Biochemist: A threonine in a target loop touches CDR1, CDR2 and CDR3 of our starting nanobody. The target is an exonuclease domain-containing protein from Ligilactobacillus saerimneri.

Target: MSHAQMKREQGIGLAEVEQTGLGEVNNAKLNQLLYQLRTQKRHQAQTVMSEQTAAKVLSQPVPAPQPEVTSLVELRQVLNSTAQILILDLEFYGGKGTRVAQLAGQVYGSHERFNYLVFAPEAMTDAQQLKFLKETNLPYLDATKLDLTAVIERVNQFMHRQQIDYILSYDNHLDWRILNEEAKRYHWTPDQCFWKKPQDLDLEAILRQDALAGKTGISLQSLVGLLGINRELPFHQAQNDVTYMARVLQYYAHNINEEII

Starting nanobody: EVQLVESGGGLVQPGGSLRLSCAASGFTFRFYAMSWVRQAPGKGLEWVADIRGVRGSTYYVDSVKGRFTISRDNAKKSLYLQMNSLRAEDTAVYYCARLKNRDPDSREFDHRGQGTLVTVSS

Backbone model:
């Protein structure tokens, strides 16, 4: 996918969203949904903090992080600021002991992006290895240069060039756990762990905490459908999920009416 | 309304030091990249340094690298420029500015303060 194609996808405004067949989503319906989600969130937040959860939080070493973005209002503020946000998604090769298969990212409000497939023959079936070589058009020896350590280095370089302040993702709990396991496996230094430097924006967690009435979240697929965003791209491919997150954020940044709140 | 108020300028001898401050109000300071820019007598504006909001990443024009340090305190909504080893060519009015665009290569500003004068003279 060329930069020009991605620019057009990122540049979808309110009128272009309506033209792409997302239907007639108006501000009143969206604001009503977000109001209902916010009302439910306050009740559920009071019931989530258990004695075990509080004890675990209190026993952890306390880092000195910047203030966390924890509400939809704060999210809209950061989306409308000059903060640099990397929208990120990962995919994995199967099973327990899951290994990273893909990292895709896009800078919010920009055409700067990446999509790295990870060659990890120790975690891939023969069929997966053949598919990788065919899809990348690489011989085996060149494919080995796209191992996870090499991909992590490229992502670190990208984030430095783009001056990334935030990583935004959707339900990233599993992603960070798996990356931390890889960091132990490869003995990466803290400077190599790109996901530990920026502030974390988990869109699913923000929606669940600020808007949803419980511990049950909403999938990205369901959110895209609820907002009337066209679902023409297959889900569960990292570059497509990044595109959907970018569309949700652009829609949210421009379509939330403060008058209802 | 967005307000940026600089202070800390003055007369200093070559090789000396000054610390500039900028107090910000009227916006969520921690979400914005901030800059120092300067204007020497009879010259146009020159970008000096940027600092990103959350991570505090810093970027400098080559002529001040190693001598100047930009910093911020998000709790106090304040931006700083520590200037060491000052030279006569650093003489300028220094402005605190808020970046308009996300593009790290764009140096467009939507707000700046009144400026504070730094004079480096023997």
């Amino acid at each position: 996918m060329s930069h020009a194609q991605m620019k057009r996808e990122q540049g979808i405004g309110l009128a272009e969203v309506e033209q792409t067949g997302l239907g007639e989503v108006n501000n009143a319906k969206l604001n009503q949904l977000l109001y209902q989600l916010r009302t439910q969130k306050r009740h559920q937040a009071q019931t989530v903090m258990s004695e075990q959860t509080a004890a675990k939080v209190l026993s952890q070493p306390v880092p000195a992080p910047q203030p966390e973005v924890t509400s939809l209002v704060e999210l809209r503020q950061v989306l409308n600021s000059t903060a640099q946000i990397l929208i990120l998604d990962l995919e994995f090769y199967g099973g327990k002991g899951t290994r990273v298969a893909q990292l895709a990212g896009q800078v919010y409000g920009s055409h700067e992006r990446f999509n790295y497939l990870v060659f990890a023959p120790e975690a891939m079936t023969d069929a997966q290895q053949l598919k990788f070589l065919k899809e990348t058009n690489l011989p085996y020896l060149d494919a080995t240069k796209l191992d996870l350590t090499a991909v992590i280095e490229r992502v670190n370089q990208f984030m430095h060039r783009q001056q990334i302040d935030y990583i935004l993702s959707y339900d990233n709990h599993l992603d960070w756990r798996i990356l931390n396991e890889e960091a132990k496996r490869y003995h990466w230094t803290p400077d190599q762990c790109f996901w530990k430097k920026p502030q974390d924006l988990d869109l699913e967690a923000i929606l669940r905490q600020d808007a949803l009435a419980g511990k049950t979240g909403i999938s990205l697929q369901s959110l895209v459908g609820l907002l009337g965003i066209n679902r023409e791209l297959p889900f569960h491919q990292a570059q497509n999920d990044v595109t959907y997150m970018a569309r949700v954020l652009q829609y949210y940044a421009h379509n939330i009416n403060e008058e209802i709140i | 309304e967005v307000q940026l108020v600089e202070s800390g300028g003055g007369l200093v001898q070559p090789g000396g030091s000054l610390r500039l401050s900028c107090a910000a109000s009227g916006f969520t300071f921690r979400f914005y990249a901030m800059s120092w820019v300067r204007q020497a007598p009879g010259k146009g504006l020159e970008w000096v340094a940027d600092i990103r909001g959350v991570r505090g990443s810093t970027y400098y024009v080559d002529s001040v690298k190693g001598r100047f340090t930009i910093s911020r305190d998000n709790a106090k909504k304040s931006l700083y420029l520590q200037m060491n080893s000052l030279r006569a060519e650093d003489t300028a009015v220094y402005y605190c500015a808020r970046l308009k665009n996300r593009d790290p290569d764009s140096r467009e500003f939507d707000h700046r303060g009144q400026g504070t004068l730094v004079t480096v003279s023997s």

Structural biologist: That threonine is T82, with each chain numbered sequentially rather than by an antibody scheme. All structures and binding effects here are computed, not measured.

Biochemist: Take the nanobody swaps R30E and G53E. What happens?

Structural biologist: R30 in CDR1 rests on target P67 and forms a salt bridge with E74, while G53 in CDR2 grazes target D165. Computed binding drops sharply, and no reliable pose emerges. New acids near acidic target residues may be repelled. The start remains our reference, the best design so far.

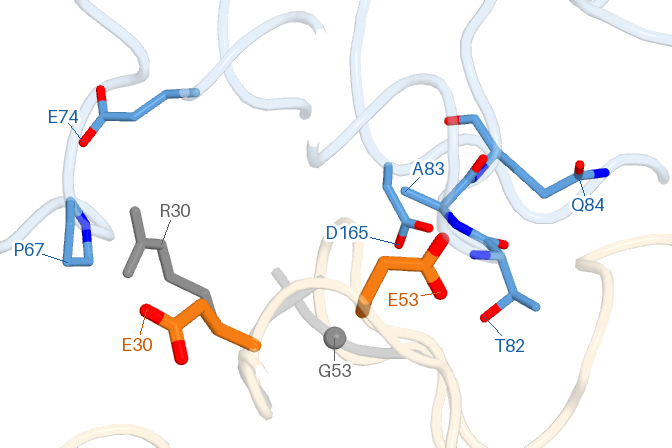
R30E and G53E overlaid near target P67, E74 and D165, with old side chains gray, new ones orange and target residues blue. Each close-up shows one of several predicted models, with close polar atoms joined by dashes; the description keeps to bonds found in a majority of the models.

Biochemist: And F31Y with R55M?

Structural biologist: F31 in CDR1 lies against target V69, Q77 and V78; R55 in CDR2 only skims target I164, D165, K197 and P198. This variant is a better predicted binder and becomes the reference. Y31 loses V69 but keeps its backbone hydrogen bonds to target S81 and A83. M55 packs against K197 and P198, its backbone bonds to D165, and binder R52 gains a salt bridge to D165. Removing a positive charge beside K197 may help, though neither swap is isolated.

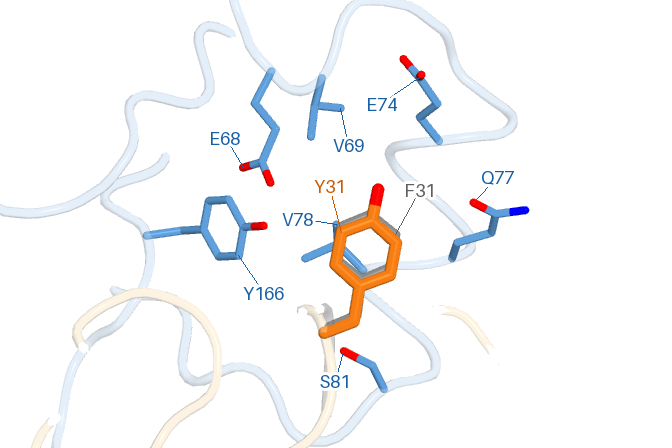
F31Y beside target V69, Q77 and V78.

Biochemist: What about Y31V and R52Q?

Structural biologist: Y31 covers target Q77 and V78. R52 in CDR2 bonds to the target's T82 backbone, leans on Q163 and pairs with D165. The swaps are expected to reduce affinity greatly, leaving no trustworthy pose. Losing the ring, the charge or both could be responsible.

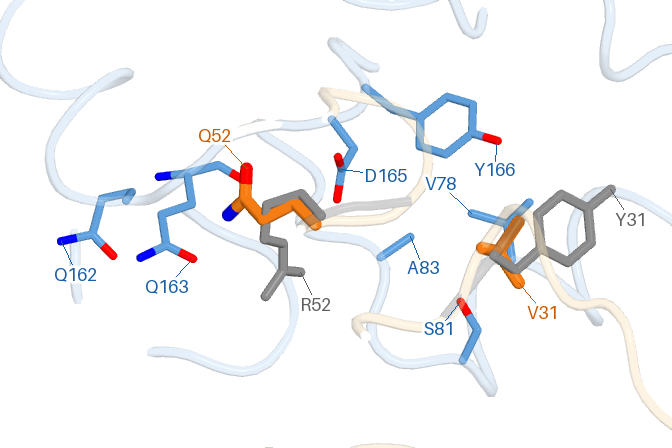
Y31V and R52Q overlaid near target V78, Q163 and D165.

Biochemist: In CDR3, N101Y with R102K?

Structural biologist: N101 brushes target T82. R102 hydrogen-bonds to the target backbone at V78, L79, S81 and A83, and rests against T82 and Y108. Computed binding goes up, so both swaps carry forward. Y101 still hardly meets T82, while K102 drops the V78 bond and adds packing against S81. Lysine may suit the carbonyls at this helix end, but the contacts don't clearly explain the gain.

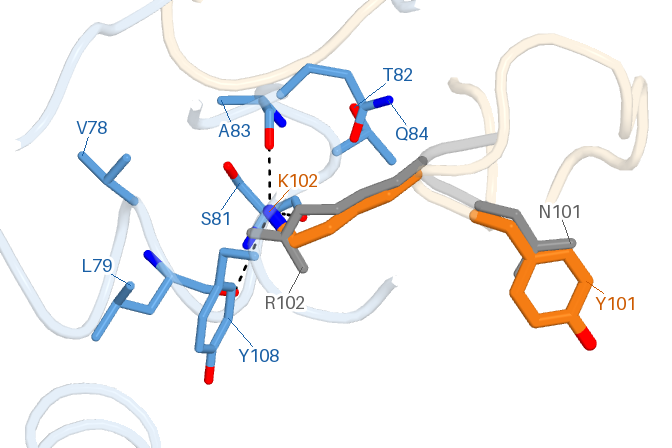
R102K and N101Y with target L79, S81, T82 and Y108.

Biochemist: How do Y31F and V54I fare?

Structural biologist: Y31 sits on target Q77 and V78, and V54 in CDR2 on target D165, Y166 and Q199. Predicted binding is essentially unchanged, so the reference stays. F31 regains target V69 and binder R30 pairs with target E74, while I54 loses Q199. These conservative swaps may be neutral or may offset each other.

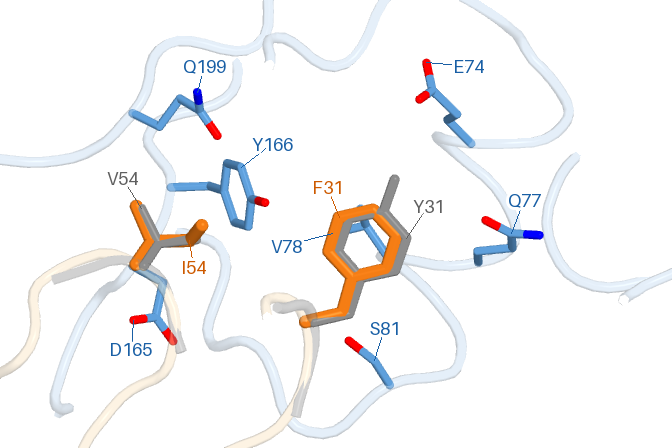
Y31F and V54I among target V78, Y166 and Q199.

Biochemist: And A33V alone?

Structural biologist: A33 in CDR1 hydrogen-bonds through its backbone to target T82. Valine is expected to enhance affinity greatly, giving a new reference. V33 keeps that bond and adds packing against T82. Binder L99 now meets T82 too, and R52 gains a bond to the target's Q163 backbone. The extra methyl groups probably fill a gap beside the threonine.

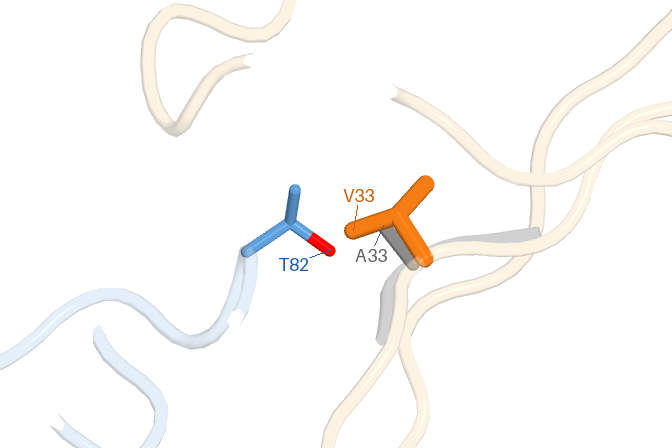
A33V next to target T82.

Biochemist: What does R52K do?

Structural biologist: R52 bonds to the target's T82 backbone and to Q163, touches Q84 and pairs with D165. Computed binding falls steeply. K52 retains the salt bridge and the Q163 backbone bond, but loses T82, Q84 and the bond to Q163's side chain. Charge alone seems insufficient; arginine's broad guanidinium group can bridge more partners.

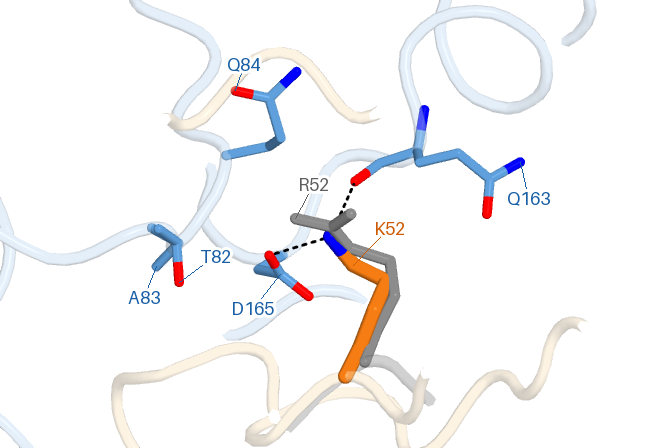
R52K with target T82, Q84, Q163 and D165.

Biochemist: And K102V?

Structural biologist: In this reference, K102 bonds to the target backbone at V78, L79, S81 and A83. The variant is a far poorer predicted binder, with no dependable pose. Valine's short side chain cannot donate hydrogen bonds, which is the likely cause.

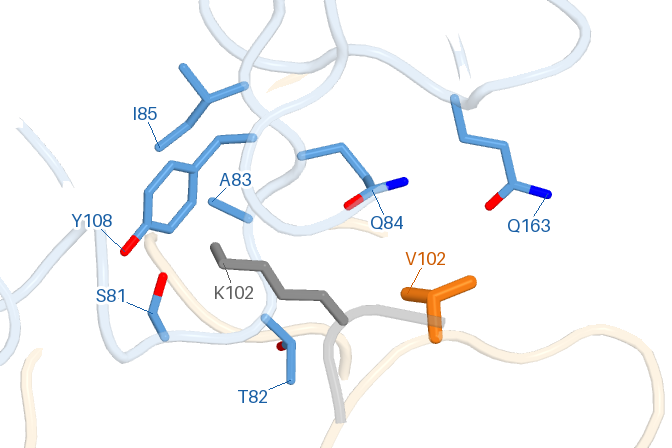
K102V overlaid near target S81, A83 and Y108.

Biochemist: Suppose we combine Y31F and L99Q?

Structural biologist: Y31 contacts target Q77 and V78, and L99 in CDR3 contacts target T82. Computed binding goes down. F31 adds target V69 and Y166, but Q99 scarcely reaches T82. Since Y31F also appears in a neutral pair, I suspect the lost leucine packing, though that isn't isolated.

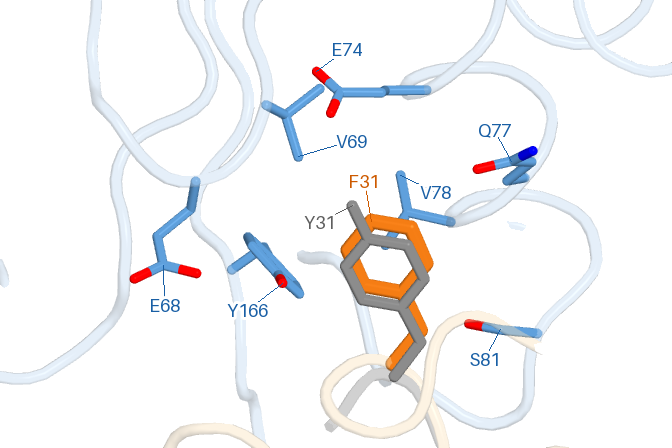
Y31F amid target V69, V78 and Y166.

Biochemist: M55Y together with K102N?

Structural biologist: M55 lies along target D165, K197 and P198, while K102 holds the target backbone around S81. Expected affinity is much reduced, and the pose is uncertain. Asparagine may be too short to replace lysine, and tyrosine may crowd position 55.

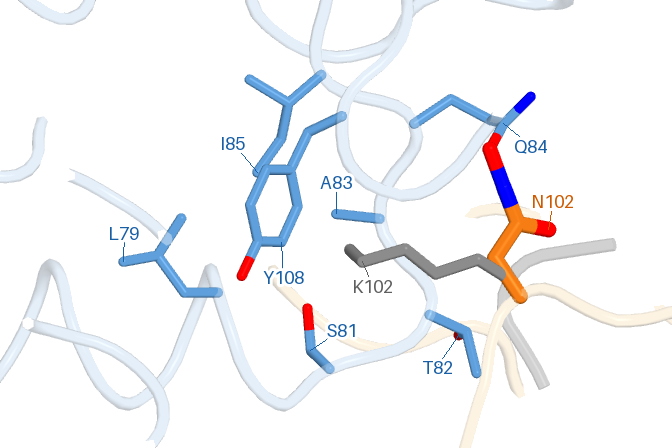
K102N near target L79, S81 and Y108.

Biochemist: What of K102W?

Structural biologist: Besides its hydrogen bonds, K102 fits against target S81, T82 and Y108. Tryptophan makes a much poorer predicted binder that cannot be placed with confidence. A bulky ring presumably cannot mimic a slender chain with a charged tip.

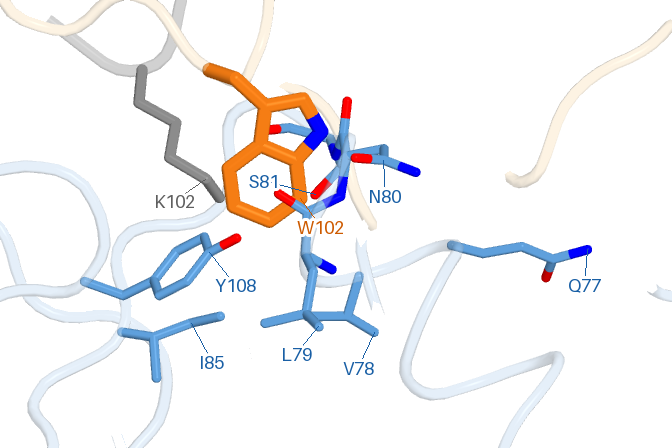
K102W overlaid near target V78, L79, S81 and Y108.

Biochemist: And R52P?

Structural biologist: R52 links target T82 and Q84 with Q163 and D165. Computed binding plunges, with no convincing pose. Proline removes the groups making those links and may also distort CDR2.

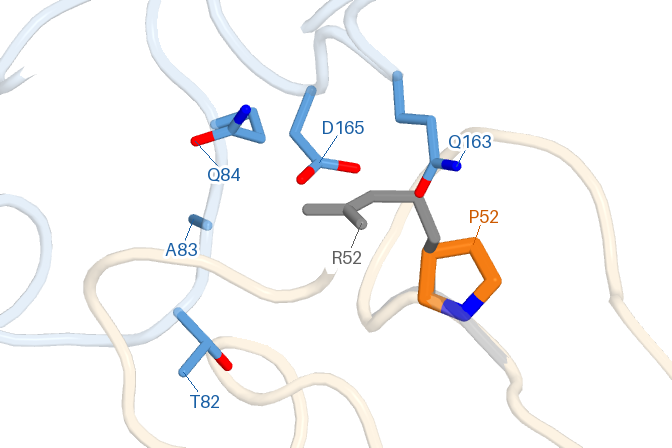
R52P overlaid near target T82, Q163 and D165.

Biochemist: How about V33E with V54D?

Structural biologist: V33 nestles against target T82, and V54 against target D165, Y166 and Q199. This pair is expected to reduce affinity severely, and no clear pose results. Burying charges is probably costly, especially beside D165, but either swap could dominate.

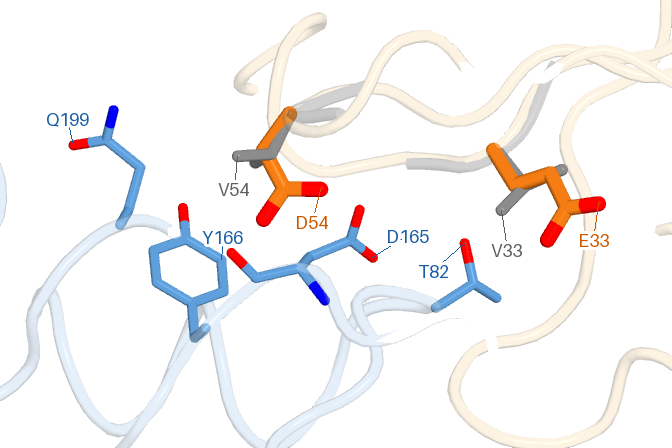
V54D and V33E overlaid near target T82, D165 and Y166.

Biochemist: What follows from Y31H?

Structural biologist: Y31 lays its ring on target Q77 and V78. Histidine gives a poorer predicted binder. It keeps those contacts and even adds a hydrogen bond to target Y166, while binder R30 loses its packing on target E68. The contacts explain little; perhaps a smaller, more polar ring suits this patch less.

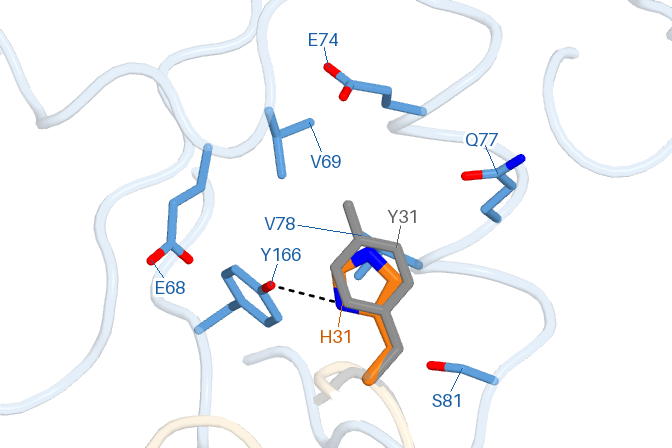
Y31H with target Q77, V78 and Y166.

Biochemist: And next door, Y32N?

Structural biologist: Y32 covers target S81 and T82. Computed binding declines. N32 keeps S81 and trades T82 packing for a bond to its backbone. Binder R30 also loses target E68, and K102 loses its bond to target V78. The new bond apparently doesn't repay those losses.

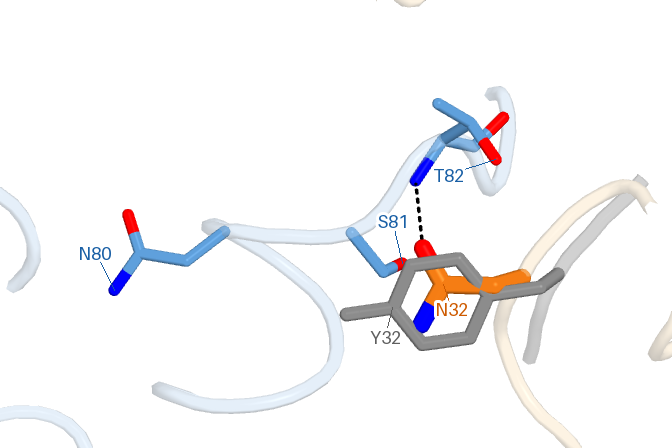
Y32N beside target N80, S81 and T82.

Biochemist: What about Y31G with M55F?

Structural biologist: Y31 meets target Q77 and V78; M55 meets target D165, K197 and P198. Predicted binding is far weaker, without a credible pose. Glycine removes the ring and may loosen CDR1, though phenylalanine's share is unknown.

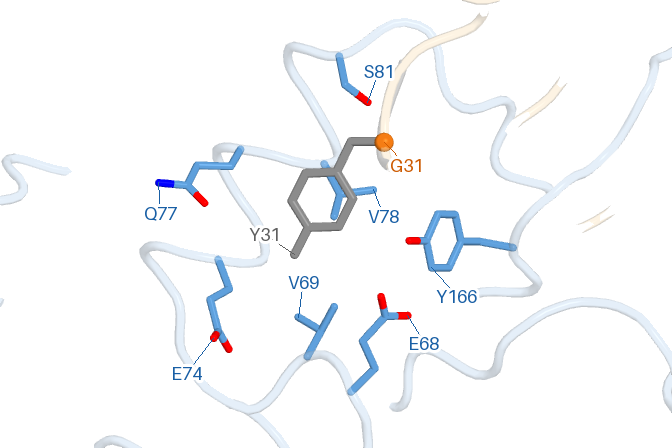
Y31G overlaid near target Q77, V78 and S81.

Biochemist: Which design comes out best overall?

Structural biologist: The one carrying F31Y, A33V, R55M, N101Y and R102K. It is a far better predicted binder than the start, with a confidently modelled interface.

Final nanobody: EVQLVESGGGLVQPGGSLRLSCAASGFTFRYYVMSWVRQAPGKGLEWVADIRGVMGSTYYVDSVKGRFTISRDNAKKSLYLQMNSLRAEDTAVYYCARLKYKDPDSREFDHRGQGTLVTVSS

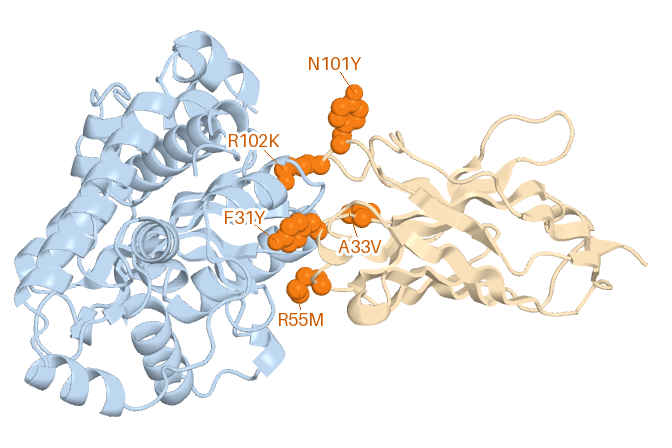
The final complex, with the target pale blue, the binder pale orange and side chains changed from the start as orange spheres.

Biochemist: So what does this target want from a binder?

Structural biologist: The predictions favor enclosing target T82 with the binder's aromatic Y32 and aliphatic V33 and L99, valine at 33 being the clearest single gain. They also favor long, positive hydrogen-bond donors: arginine at binder position 52 for target T82, Q163 and D165, and lysine, or arginine as in the start, at 102 for the backbone where the target helix ends. Binder position 31 suits tyrosine or phenylalanine against target Q77 and V78. Nonpolar V54 and M55 line the target's D165 region, though the evidence for them comes only from paired swaps.

The predictions argue against lysine or proline at 52, uncharged replacements at 102, and smaller polar residues at 31 or 32, even when these add a hydrogen bond. More tentatively, they disfavor acids facing target E74, T82 or D165.